# Dihydrofolate reductase and a nanobody: worked questions on one interface

The target's chain ends in a tryptophan, and that last residue is the most distinctive feature of this site: a broad aromatic side chain beside an arginine, at the edge of a patch of greasy strand residues. The target is dihydrofolate reductase, an enzyme that keeps cells supplied with the reduced folate they need to make DNA. The binder is a nanobody, a single antibody domain that makes contact mainly through three loops, CDR1, CDR2 and CDR3. Every structure and every outcome below is a model's prediction, and none has been tested at the bench.

Target, dihydrofolate reductase: MKMIAAVGRNYEIGRGNELPWRCPSELKLFRELTTNATVVMGRKTMESLKRPLPERHNVVLTRSSGFMPNGFYPATMDDVMQLDSPVWVIGGAQIYSLFLPHVEELWLSHMGVDVPDSDAHFPRQMMRNLGFFPVLTAHTQRVTEDEPGFQQIVYRRW

Starting nanobody, which is the first current lead: QVQLVESGGGLVQAGGSLTLSCVASGRTESIVNMGWFRQAPGKEREFVAAIVLSSGLTNYADSVKGRFTISRDDAKNTVYLQMNSLKPEETAVYYCAALTVTIRGVIATFDEYWGQGTQVTVSS

Co-folded model of the target and the binder:
Amino acid sequence: MKMIAAVGRNYEIGRGNELPWRCPSELKLFRELTTNATVVMGRKTMESLKRPLPERHNVVLTRSSGFMPNGFYPATMDDVMQLDSPVWVIGGAQIYSLFLPHVEELWLSHMGVDVPDSDAHFPRQMMRNLGFFPVLTAHTQRVTEDEPGFQQIVYRRW
Amino acid sequence: QVQLVESGGGLVQAGGSLTLSCVASGRTESIVNMGWFRQAPGKEREFVAAIVLSSGLTNYADSVKGRFTISRDDAKNTVYLQMNSLKPEETAVYYCAALTVTIRGVIATFDEYWGQGTQVTVSS
């Protein structure tokens, strides 16, 4: 099981149920990494999507029997733990905290932005306490007029 | 494709020092990270220390921070663990581990390799 997130300088991941930046280049990396995989998300992340992510099995962690839009598949924790690889946990904050103990490989895009009014953060202290350790810089992009710069780092724990 | 051989274990009195060595052989160019783990009898294996070979960045378990130092000699494909101020509860088998990477486009595949272990015994 793997996890992927993009974070601001203070590990910000959201503001008002939206990404606090626009970076098509980072979204392209996300798509390339997660294509032909199962993606696991919370309800808030599902609601921020207009439609299921194409070419992926879109699984939503919920115990609710309520409406589920077409192309999203409800699952319990037990269901998720039985999914066939590859599986990517894609957020949000509560889902990251819940699954981080079960993840061996964490991909973080460190965006060169601050979000002082952020209302959601990646659980960096839990990440540190679980012994996640940077092992690879997978991608580096300098800031441009159109996009923030970022560094994508792979963390593993043993 | 990677072999790890630990050495330097033995018997030491509490408060003493010991240096462990781990020599890597085989496809060592693919190694990105090396580290030390330990397992006491009846306990689960626990993380001790690790080093990123490209940057020299180190990480330590809280229980050993300030007393243990991980270092490397790239010319010898060797990683060292300097253990100072040893405590009886640090008696364990110490394992060297290596993490390798294969990169294809944006995809990274990681493999783990483990040594046979070396016994460290800290007497009161």
């Amino acid at each position: 099981m793997k996890m992927i997130a993009a974070v601001g300088r203070n590990y910000e991941i959201g503001r008002g149920n939206e990404l606090p930046w626009r970076c098509p280049s980072e979204l392209k990396l996300f798509r390339e990494l997660t294509t032909n995989a199962t993606v696991v998300m919370g309800r808030k992340t599902m609601e921020s999507l207009k439609r299921p992510l194409p070419e992926r099995h879109n699984v939503v962690l919920t115990r609710s029997s309520g409406f589920m839009p077409n192309g999203f598949y409800p699952a319990t924790m037990d269901d998720v733990m039985q999914l066939d690889s590859p599986v990517w946990v894609i957020g949000g904050a509560q889902i990251y905290s819940l699954f981080l103990p079960h993840v061996e490989e964490l991909w973080l895009s460190h965006m060169g932005v601050d979000v002082p009014d952020s209302d959601a953060h990646f659980p960096r202290q839990m990440m540190r306490n679980l012994g996640f350790f940077p092992v690879l810089t997978a991608h580096t992009q300098r800031v441009t007029e159109d996009e923030p710069g970022f560094q994508q780092i792979v963390y593993r724990r043993w | 494709q990677v072999q790890l051989v630990e050495s330097g274990g033995g018997l030491v009195q509490a408060g003493g020092s010991l240096t462990l060595s781990c020599v890597a052989s085989g496809r060592t160019e693919s190694i990105v990270n090396m580290g030390w783990f330990r397992q006491a009898p009846g306990k689960e294996r626990e993380f001790v220390a690790a080093i990123v070979l490209s940057s020299g960045l180190t990480n330590y378990a809280d229980s050993v921070k300030g007393r243990f130092t991980i270092s490397r000699d790239d010319a010898k494909n060797t990683v060292y663990l300097q253990m100072n101020s040893l405590k009886p509860e640090e008696t364990a088998v110490y394992y060297c581990a290596a993490l390798t990477v294969t990169i294809r486009g944006v995809i990274a595949t990681f493999d783990e390799y483990w040594g046979q272990g070396t016994q460290v015994t800290v007497s009161s």

Residues are numbered sequentially along each chain, so the nanobody numbers do not follow an antibody scheme.

In the starting model, the binder's CDR3 does most of the work. Its Phe110 lies against the target's Glu105, Val135, Leu136, Val154 and Arg156, while its Leu99 touches Val135, Arg156 and Trp158. Its Val106 meets Glu32 and Leu33 on a target helix, its Ala108 rests on Trp107, and its Glu112 forms a salt bridge with Arg156. From CDR2, Val52, Leu57 and Asn59 cover the target's Phe133. Asn33 in CDR1 reaches Phe133, Val135 and Trp158.

## CDR3 beside the target's Leu33 and Trp107

Q: The first candidate carries two mutations in CDR3, V106L + A108E. Does the pair leave binding intact?

A: No, it is predicted to impair binding, so the current lead stays. In the lead, Val106 sits against the target's Glu32 and Leu33, and Ala108 against Trp107. Neither replacement can be placed with confidence. A glutamate's charge is probably unwelcome against Trp107, but the two mutations came together and the blame cannot be divided.

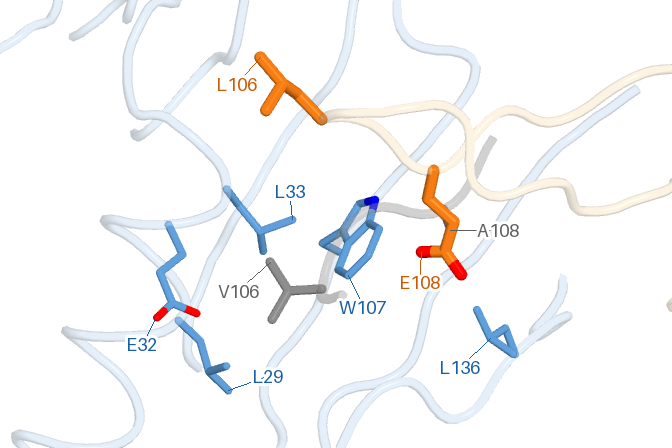
V106L + A108E laid onto the earlier design's pose, with old side chains in gray, new ones in orange and the target's Leu29, Glu32, Leu33, Trp107 and Leu136 in blue. These views use one predicted model apiece and draw its polar contacts as dashes; the description keeps to bonds found in a majority of the models.

Q: The next candidate has V106K alone. Is the binding of the binder to the target lower or higher after it?

A: Lower, by prediction, and the lead is unchanged. Val106 gives a compact greasy contact with Glu32 and Leu33. Lys106 has no reliable position in the model, even though the target's Glu32 could in principle attract its positive charge. Burying a long charged chain near Leu33 is a likely cost.

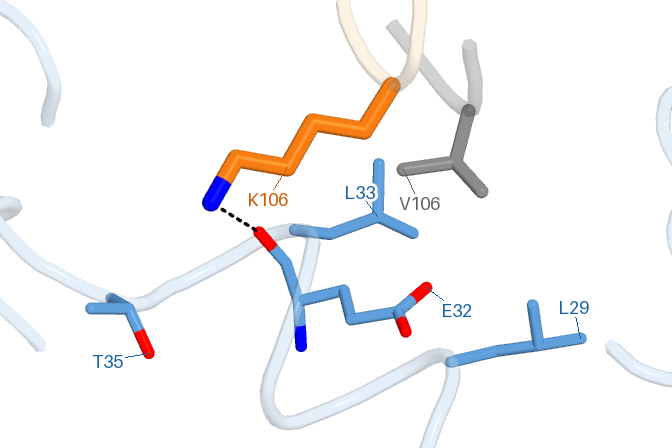
V106K, shown with the target's Leu29, Glu32, Leu33 and Thr35.

Q: Now the mutation is A108T, again in CDR3. Should I expect it to leave binding to the target intact, or change it?

A: Change it, for the worse, according to the model; the lead stays. Ala108 rests on the target's Trp107, whereas the pose of Thr108 is uncertain. Threonine is both larger and more polar than alanine, and either property may disturb the fit against the tryptophan.

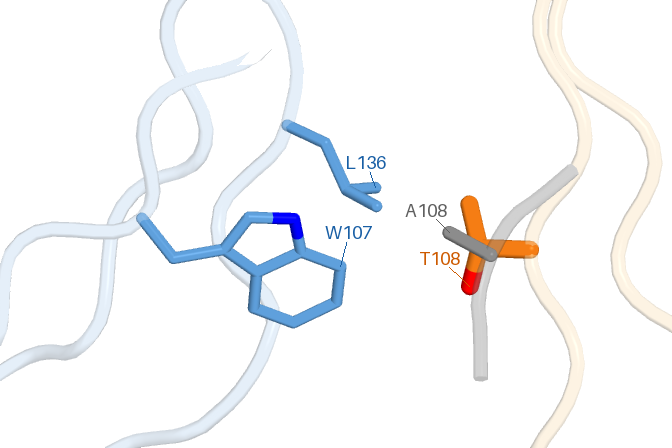
A108T, shown with the target's Trp107 and Leu136.

Q: Between those two positions lies Ile107. Does the mutation I107F leave binding intact?

A: Yes, and it is predicted to improve it by a large margin. This candidate becomes the current lead, so Phe107 is carried forward. Ile107 had no steady contact with the target, while Phe107 packs against Leu33. The larger aromatic side chain probably adds greasy contact where there was little. Elsewhere, the binder's framework residue Phe47 now touches Trp158.

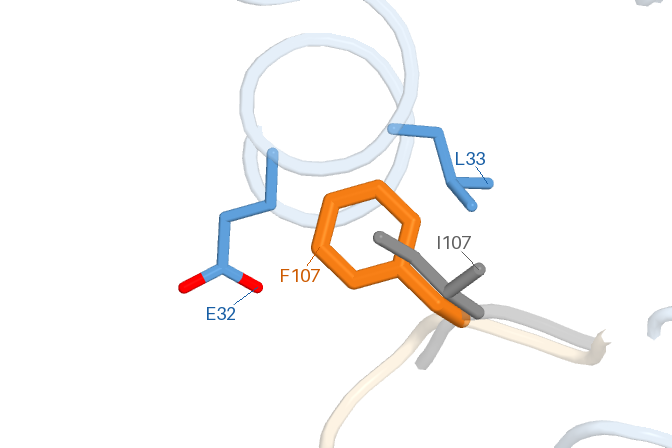
I107F, shown with the target's Glu32 and Leu33.

## From the charged pair at Arg156 back to Leu33

Q: The candidate E112K reverses a charge near the end of CDR3. Is the binding of the binder to the target lower or higher after it?

A: Neither; it is predicted to be essentially the same, and the lead is kept without this mutation. Glu112 forms a salt bridge with the target's Arg156 and a hydrogen bond with Trp158. Lys112 instead pairs with Glu104 and packs against Trp158, but its charge lies close to the like charge of Arg156. The new attraction may roughly offset what is lost. Phe47 also lets go of Trp158.

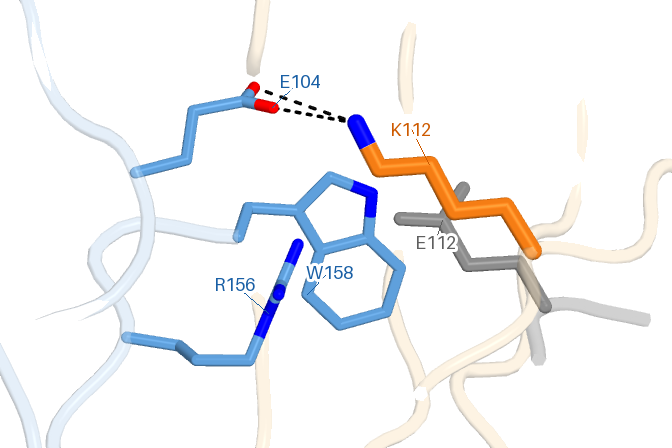
E112K, shown with the target's Glu104, Arg156 and Trp158.

Q: At position 106, the candidate V106P keeps a nonpolar side chain. Should I expect it to leave binding to the target intact, or change it?

A: Change it, for the worse, in the prediction; the lead holds. In this lead, Val106 touches the target's Leu29, Glu32 and Leu33, and Pro106 keeps only Leu33. The reduced contact is a plausible reason. Phe47 loses Trp158 here too, but that same loss accompanied an unchanged outcome with E112K, so it is weak evidence by itself.

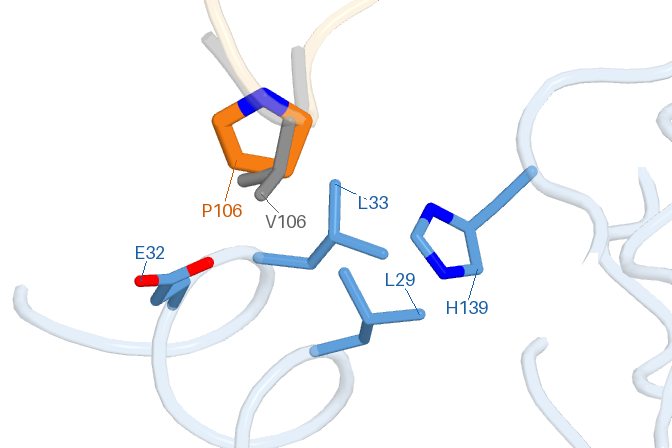
V106P, shown with the target's Leu29, Glu32, Leu33 and His139.

Q: Two CDR3 phenylalanines are replaced in the candidate F107M + F110T. Does the pair leave binding intact?

A: No, it is predicted to impair binding severely, and the lead stays. Phe107 packs on the target's Leu33, and Phe110 covers Glu105, Val135, Leu136, Val154 and Arg156. Neither Met107 nor Thr110 has a dependable pose. Threonine is much smaller than phenylalanine and would probably leave that broad contact unfilled, though this candidate cannot separate the two effects.

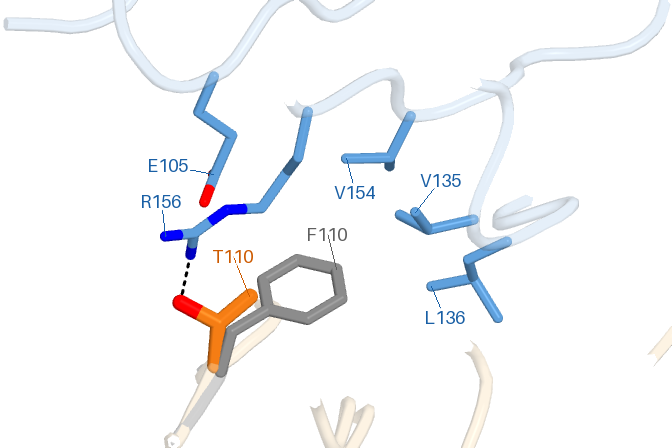
F110T, from the candidate F107M + F110T, shown with the target's Glu105, Val135, Leu136, Val154 and Arg156.

Q: The next candidate joins a CDR2 mutation to a CDR3 one, V52M + V106S. Is the binding of the binder to the target lower or higher after it?

A: Lower, by prediction, so the lead does not change. Met52 actually reaches more of the target than Val52 did: Pro134, Val135 and Leu136 as well as Phe133. Ser106 gains a hydrogen bond to Glu32 and still touches Leu33, but no longer Leu29. Other contacts shift as well. Val32 meets Val135 and the side chain of Asn33 bonds to the backbone of Pro134, while Glu112 loses its salt bridge with Arg156, Leu99 leaves Arg156 and Phe47 leaves Trp158. These losses may outweigh the gains, but which mutation causes them is unknown.

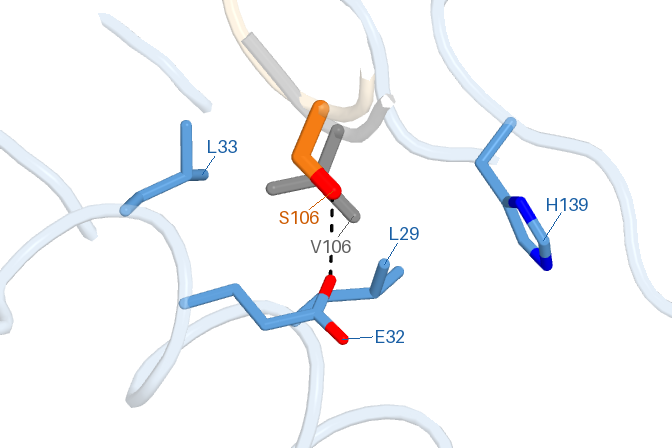
V106S, from the candidate V52M + V106S, shown with the target's Leu29, Glu32, Leu33 and His139.

## Phe110 on the strands, and the loops around it

Q: Here position 110 is changed alone, with F110M. Should I expect it to leave binding to the target intact, or change it?

A: Change it, much for the worse, the model says; the lead remains. Met110 still touches the target's Glu105, Val135 and Val154, but gives up Leu136 and Arg156. Val32 gains Val135 and Ile103 gains Leu136, while Glu112 loses its hydrogen bond to Trp158. Methionine is greasy but lacks the broad aromatic ring, which is probably what this spot uses.

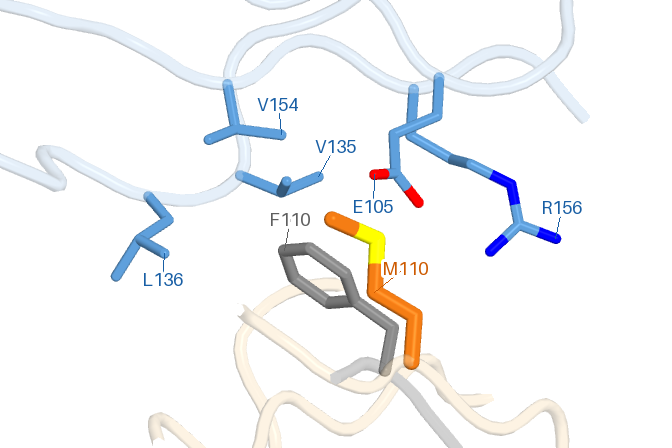
F110M, shown with the target's Glu105, Val135, Leu136, Val154 and Arg156.

Q: The candidate G35D + V101Y changes one residue in CDR1 and one in CDR3. Does the pair leave binding intact?

A: No, it is predicted to impair binding badly, and the lead is retained. Both original residues are marginal to the contact: Gly35 grazes the target's Trp158 and Val101 grazes Leu136. Neither Asp35 nor Tyr101 is placed with any certainty. Both are bulkier than what they replace, so crowding is possible, but the contacts do not show which mutation does the harm.

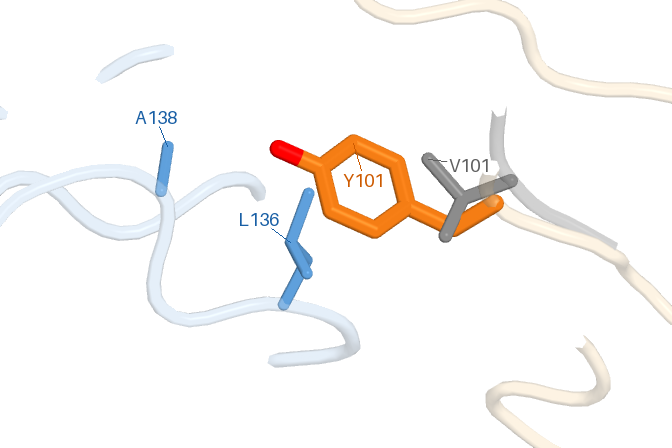
V101Y, from the candidate G35D + V101Y, laid onto the earlier design's pose with the target's Leu136 and Ala138.

Q: With F107L, the aromatic residue at 107 becomes an aliphatic one. Is the binding of the binder to the target lower or higher after it?

A: Lower, in the model, so Phe107 stays in the lead. Leu107 still packs on the target's Leu33, so the listed contact survives. The likely loss is the extra surface of the aromatic ring. Phe47 also comes away from Trp158.

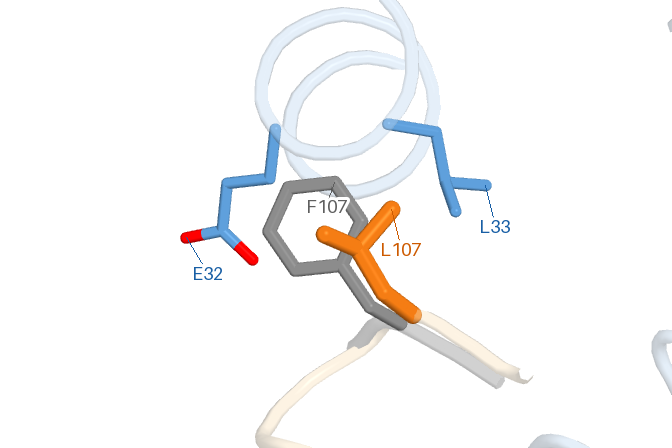
F107L, shown with the target's Glu32 and Leu33.

Q: In CDR2, the candidate N59Y brings in a large aromatic side chain. Should I expect it to leave binding to the target intact, or change it?

A: Change it, for the worse, by prediction; the lead stands. Tyr59 does make more contact itself, touching the target's Pro134 as well as the Phe133 that Asn59 already met. Its neighbors pay, however: Val52 loses Phe133 and Leu57 loses Pro134, while Phe47 loses Trp158. The added bulk probably pushes nearby residues out of place.

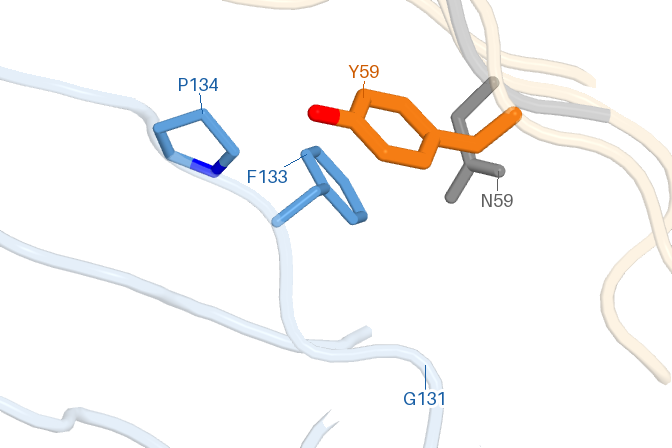
N59Y, shown with the target's Gly131, Phe133 and Pro134.

## CDR3 and CDR1 around Trp158

Q: The candidate L99F + E112D alters two CDR3 residues. Does the pair leave binding intact?

A: No, a large loss is predicted, and the lead is kept. Leu99 touches the target's Val135, Arg156 and Trp158, and Glu112 holds Arg156 by a salt bridge and Trp158 by a hydrogen bond. Both replacements lack a trustworthy pose. Aspartate keeps the charge on a shorter side chain and phenylalanine adds bulk, so either could be at fault.

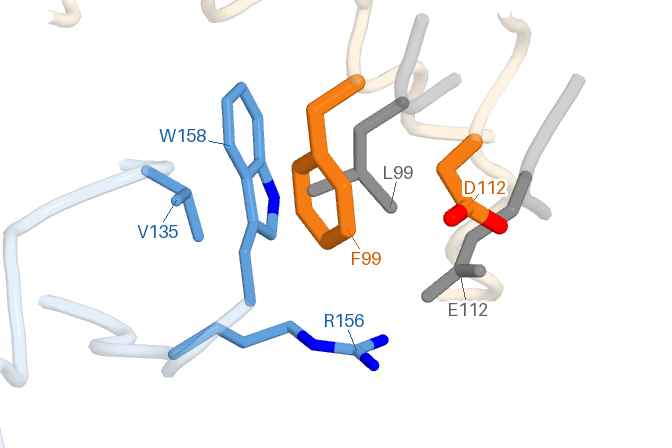
L99F + E112D, shown with the target's Val135, Arg156 and Trp158.

Q: Next comes L99E + V106W, also in CDR3. Is the binding of the binder to the target lower or higher after it?

A: Much lower, according to the prediction; the lead does not move. Leu99's contacts with the target's Val135, Arg156 and Trp158 and Val106's with Leu29, Glu32 and Leu33 give way to side chains with no settled position. A charged glutamate probably suits the greasy surroundings of Leu99 poorly, despite the nearby arginine. The share owed to Trp106 is unknown.

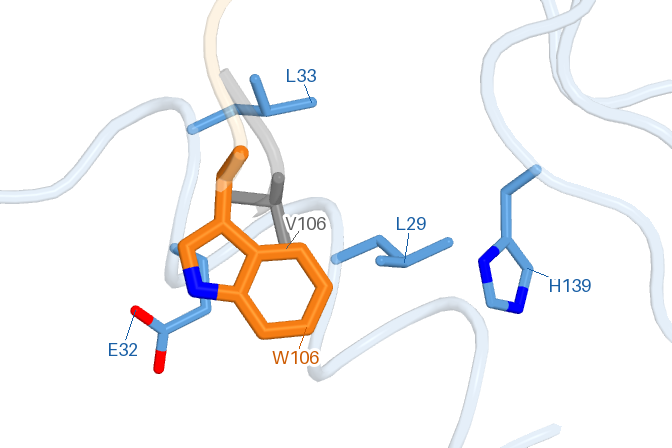
V106W, from the candidate L99E + V106W, shown with the target's Leu29, Glu32, Leu33 and His139.

Q: The candidate N33A + E112K pairs a CDR1 mutation with the charge reversal seen before. Should I expect it to leave binding to the target intact, or change it?

A: Change it, for the better, by prediction. It becomes the current lead, and both mutations are carried forward alongside Phe107. Asn33 touched the target's Phe133 and Val135; Ala33 packs on Trp158 instead. Lys112 again pairs with Glu104 and lies on Trp158, near the like charge of Arg156, and Phe47 again loses Trp158. Since E112K alone changed little, the gain seems to need N33A, perhaps because a small nonpolar residue suits the tryptophan. N33A has not been tried alone, so the two may also work together.

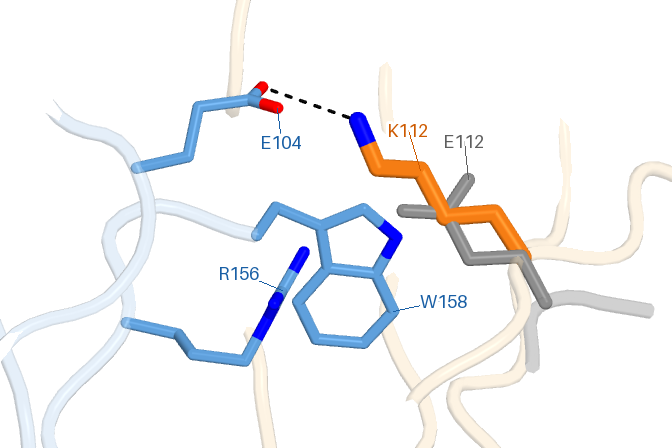
E112K, from the candidate N33A + E112K, shown with the target's Glu104, Arg156 and Trp158.

Q: On this new lead, L99F is made by itself. Does it leave binding intact?

A: No, it is predicted to impair binding severely, so Leu99 stays. Phe99 keeps the target's Arg156 and Trp158 and adds Phe133, but loses Val135. Around it, Ala33 loses Trp158, Ala50 loses Phe133 and Lys112 loses its salt bridge with Glu104. The larger ring probably crowds a spot that leucine fills well.

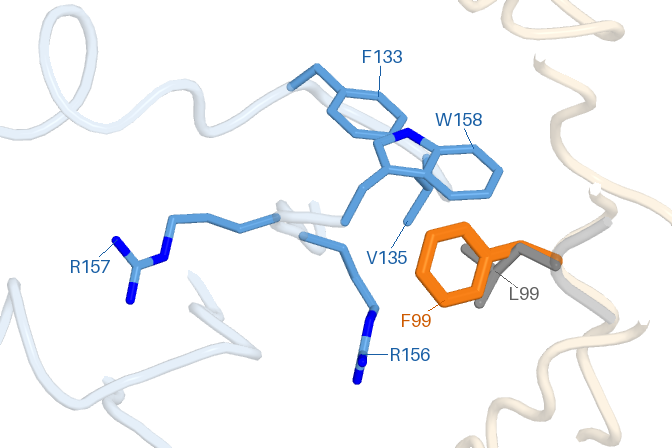
L99F, shown with the target's Phe133, Val135, Arg156, Arg157 and Trp158.

Q: The candidate A97S + F110H introduces two more polar side chains in CDR3. Is the binding of the binder to the target lower or higher after it?

A: Far lower, in the model, and the lead is unchanged. Ala97 packs on the target's Trp158, and Phe110 on Glu105, Val135, Leu136, Val154 and Arg156; Ser97 and His110 have no firm placement. Histidine is aromatic but more polar than phenylalanine, which probably fits these mostly greasy neighbors less well. How much Ser97 contributes is not resolved.

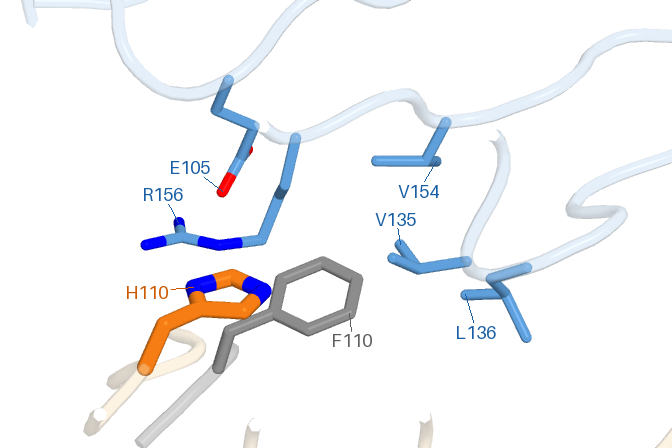
F110H, from the candidate A97S + F110H, shown with the target's Glu105, Val135, Leu136, Val154 and Arg156.

Q: The candidate A108S adds a single hydroxyl group to Ala108. Should I expect it to leave binding to the target intact, or change it?

A: Change it, much for the worse, by prediction; the lead keeps Ala108. Alanine packs on the target's Trp107, while the position of Ser108 is unclear. The added polarity is a possible cause, but the contacts do not explain so large a drop from so small a mutation.

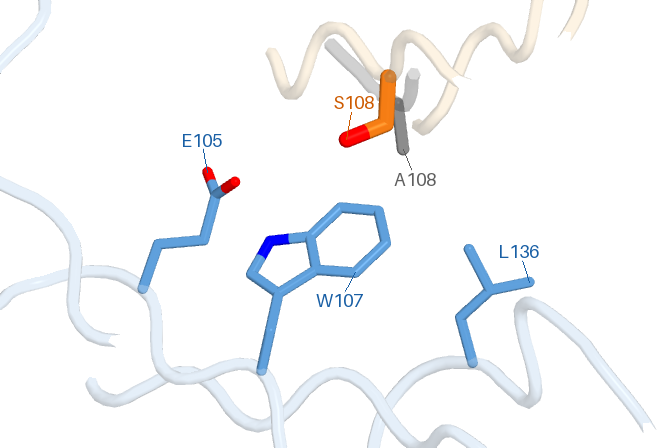
A108S, shown with the target's Glu105, Trp107 and Leu136.

## The whole interface

The best design overall is the lead that carries I107F, N33A and E112K. It is predicted to bind far better than the starting nanobody, and its modelled interface is confident.

Final nanobody: QVQLVESGGGLVQAGGSLTLSCVASGRTESIVAMGWFRQAPGKEREFVAAIVLSSGLTNYADSVKGRFTISRDDAKNTVYLQMNSLKPEETAVYYCAALTVTIRGVFATFDKYWGQGTQVTVSS

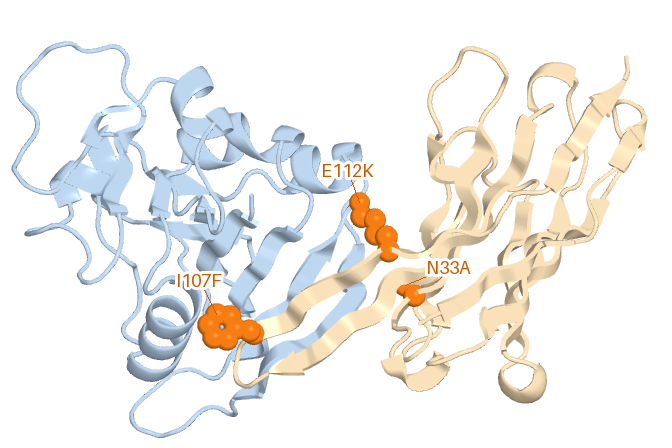
The whole final complex, with the target in pale blue, the binder in pale orange, and the side chains that differ from the start as orange spheres.

## What this target wants from a binder

The predictions favor a mostly greasy CDR3 that matches the target closely in size. Position 110 wants phenylalanine, to cover the strand residues Val135, Leu136 and Val154 along with Glu105 and Arg156. Methionine alone is predicted to be far worse, and threonine and histidine fail in pairs. Position 99 wants leucine against Val135, Arg156 and Trp158: phenylalanine alone is predicted to be much too costly, and glutamate fared badly in a pair.

Beside the target helix, position 107 favors phenylalanine over isoleucine or leucine against Leu33. Position 106 favors valine. Lysine and proline each lower predicted binding alone, while leucine, serine and tryptophan were tried only alongside other mutations. Position 108 favors alanine on Trp107, since even serine or threonine is predicted to hurt.

Around Trp158, small nonpolar residues appear at 33 and 97, though the support is indirect because neither position was changed alone. At 112, either charge is tolerated by the model: glutamate can pair with Arg156 and lysine with Glu104. In CDR2, asparagine at 59 is favored over tyrosine, whose extra contact comes at its neighbors' expense.

The things to avoid are polar groups against Trp107, lost aromatic surface at 107 and 110, and added bulk at 59 and 99. A new contact is not a gain in itself: several candidates touch more of the target at the changed position and are still predicted to bind less well.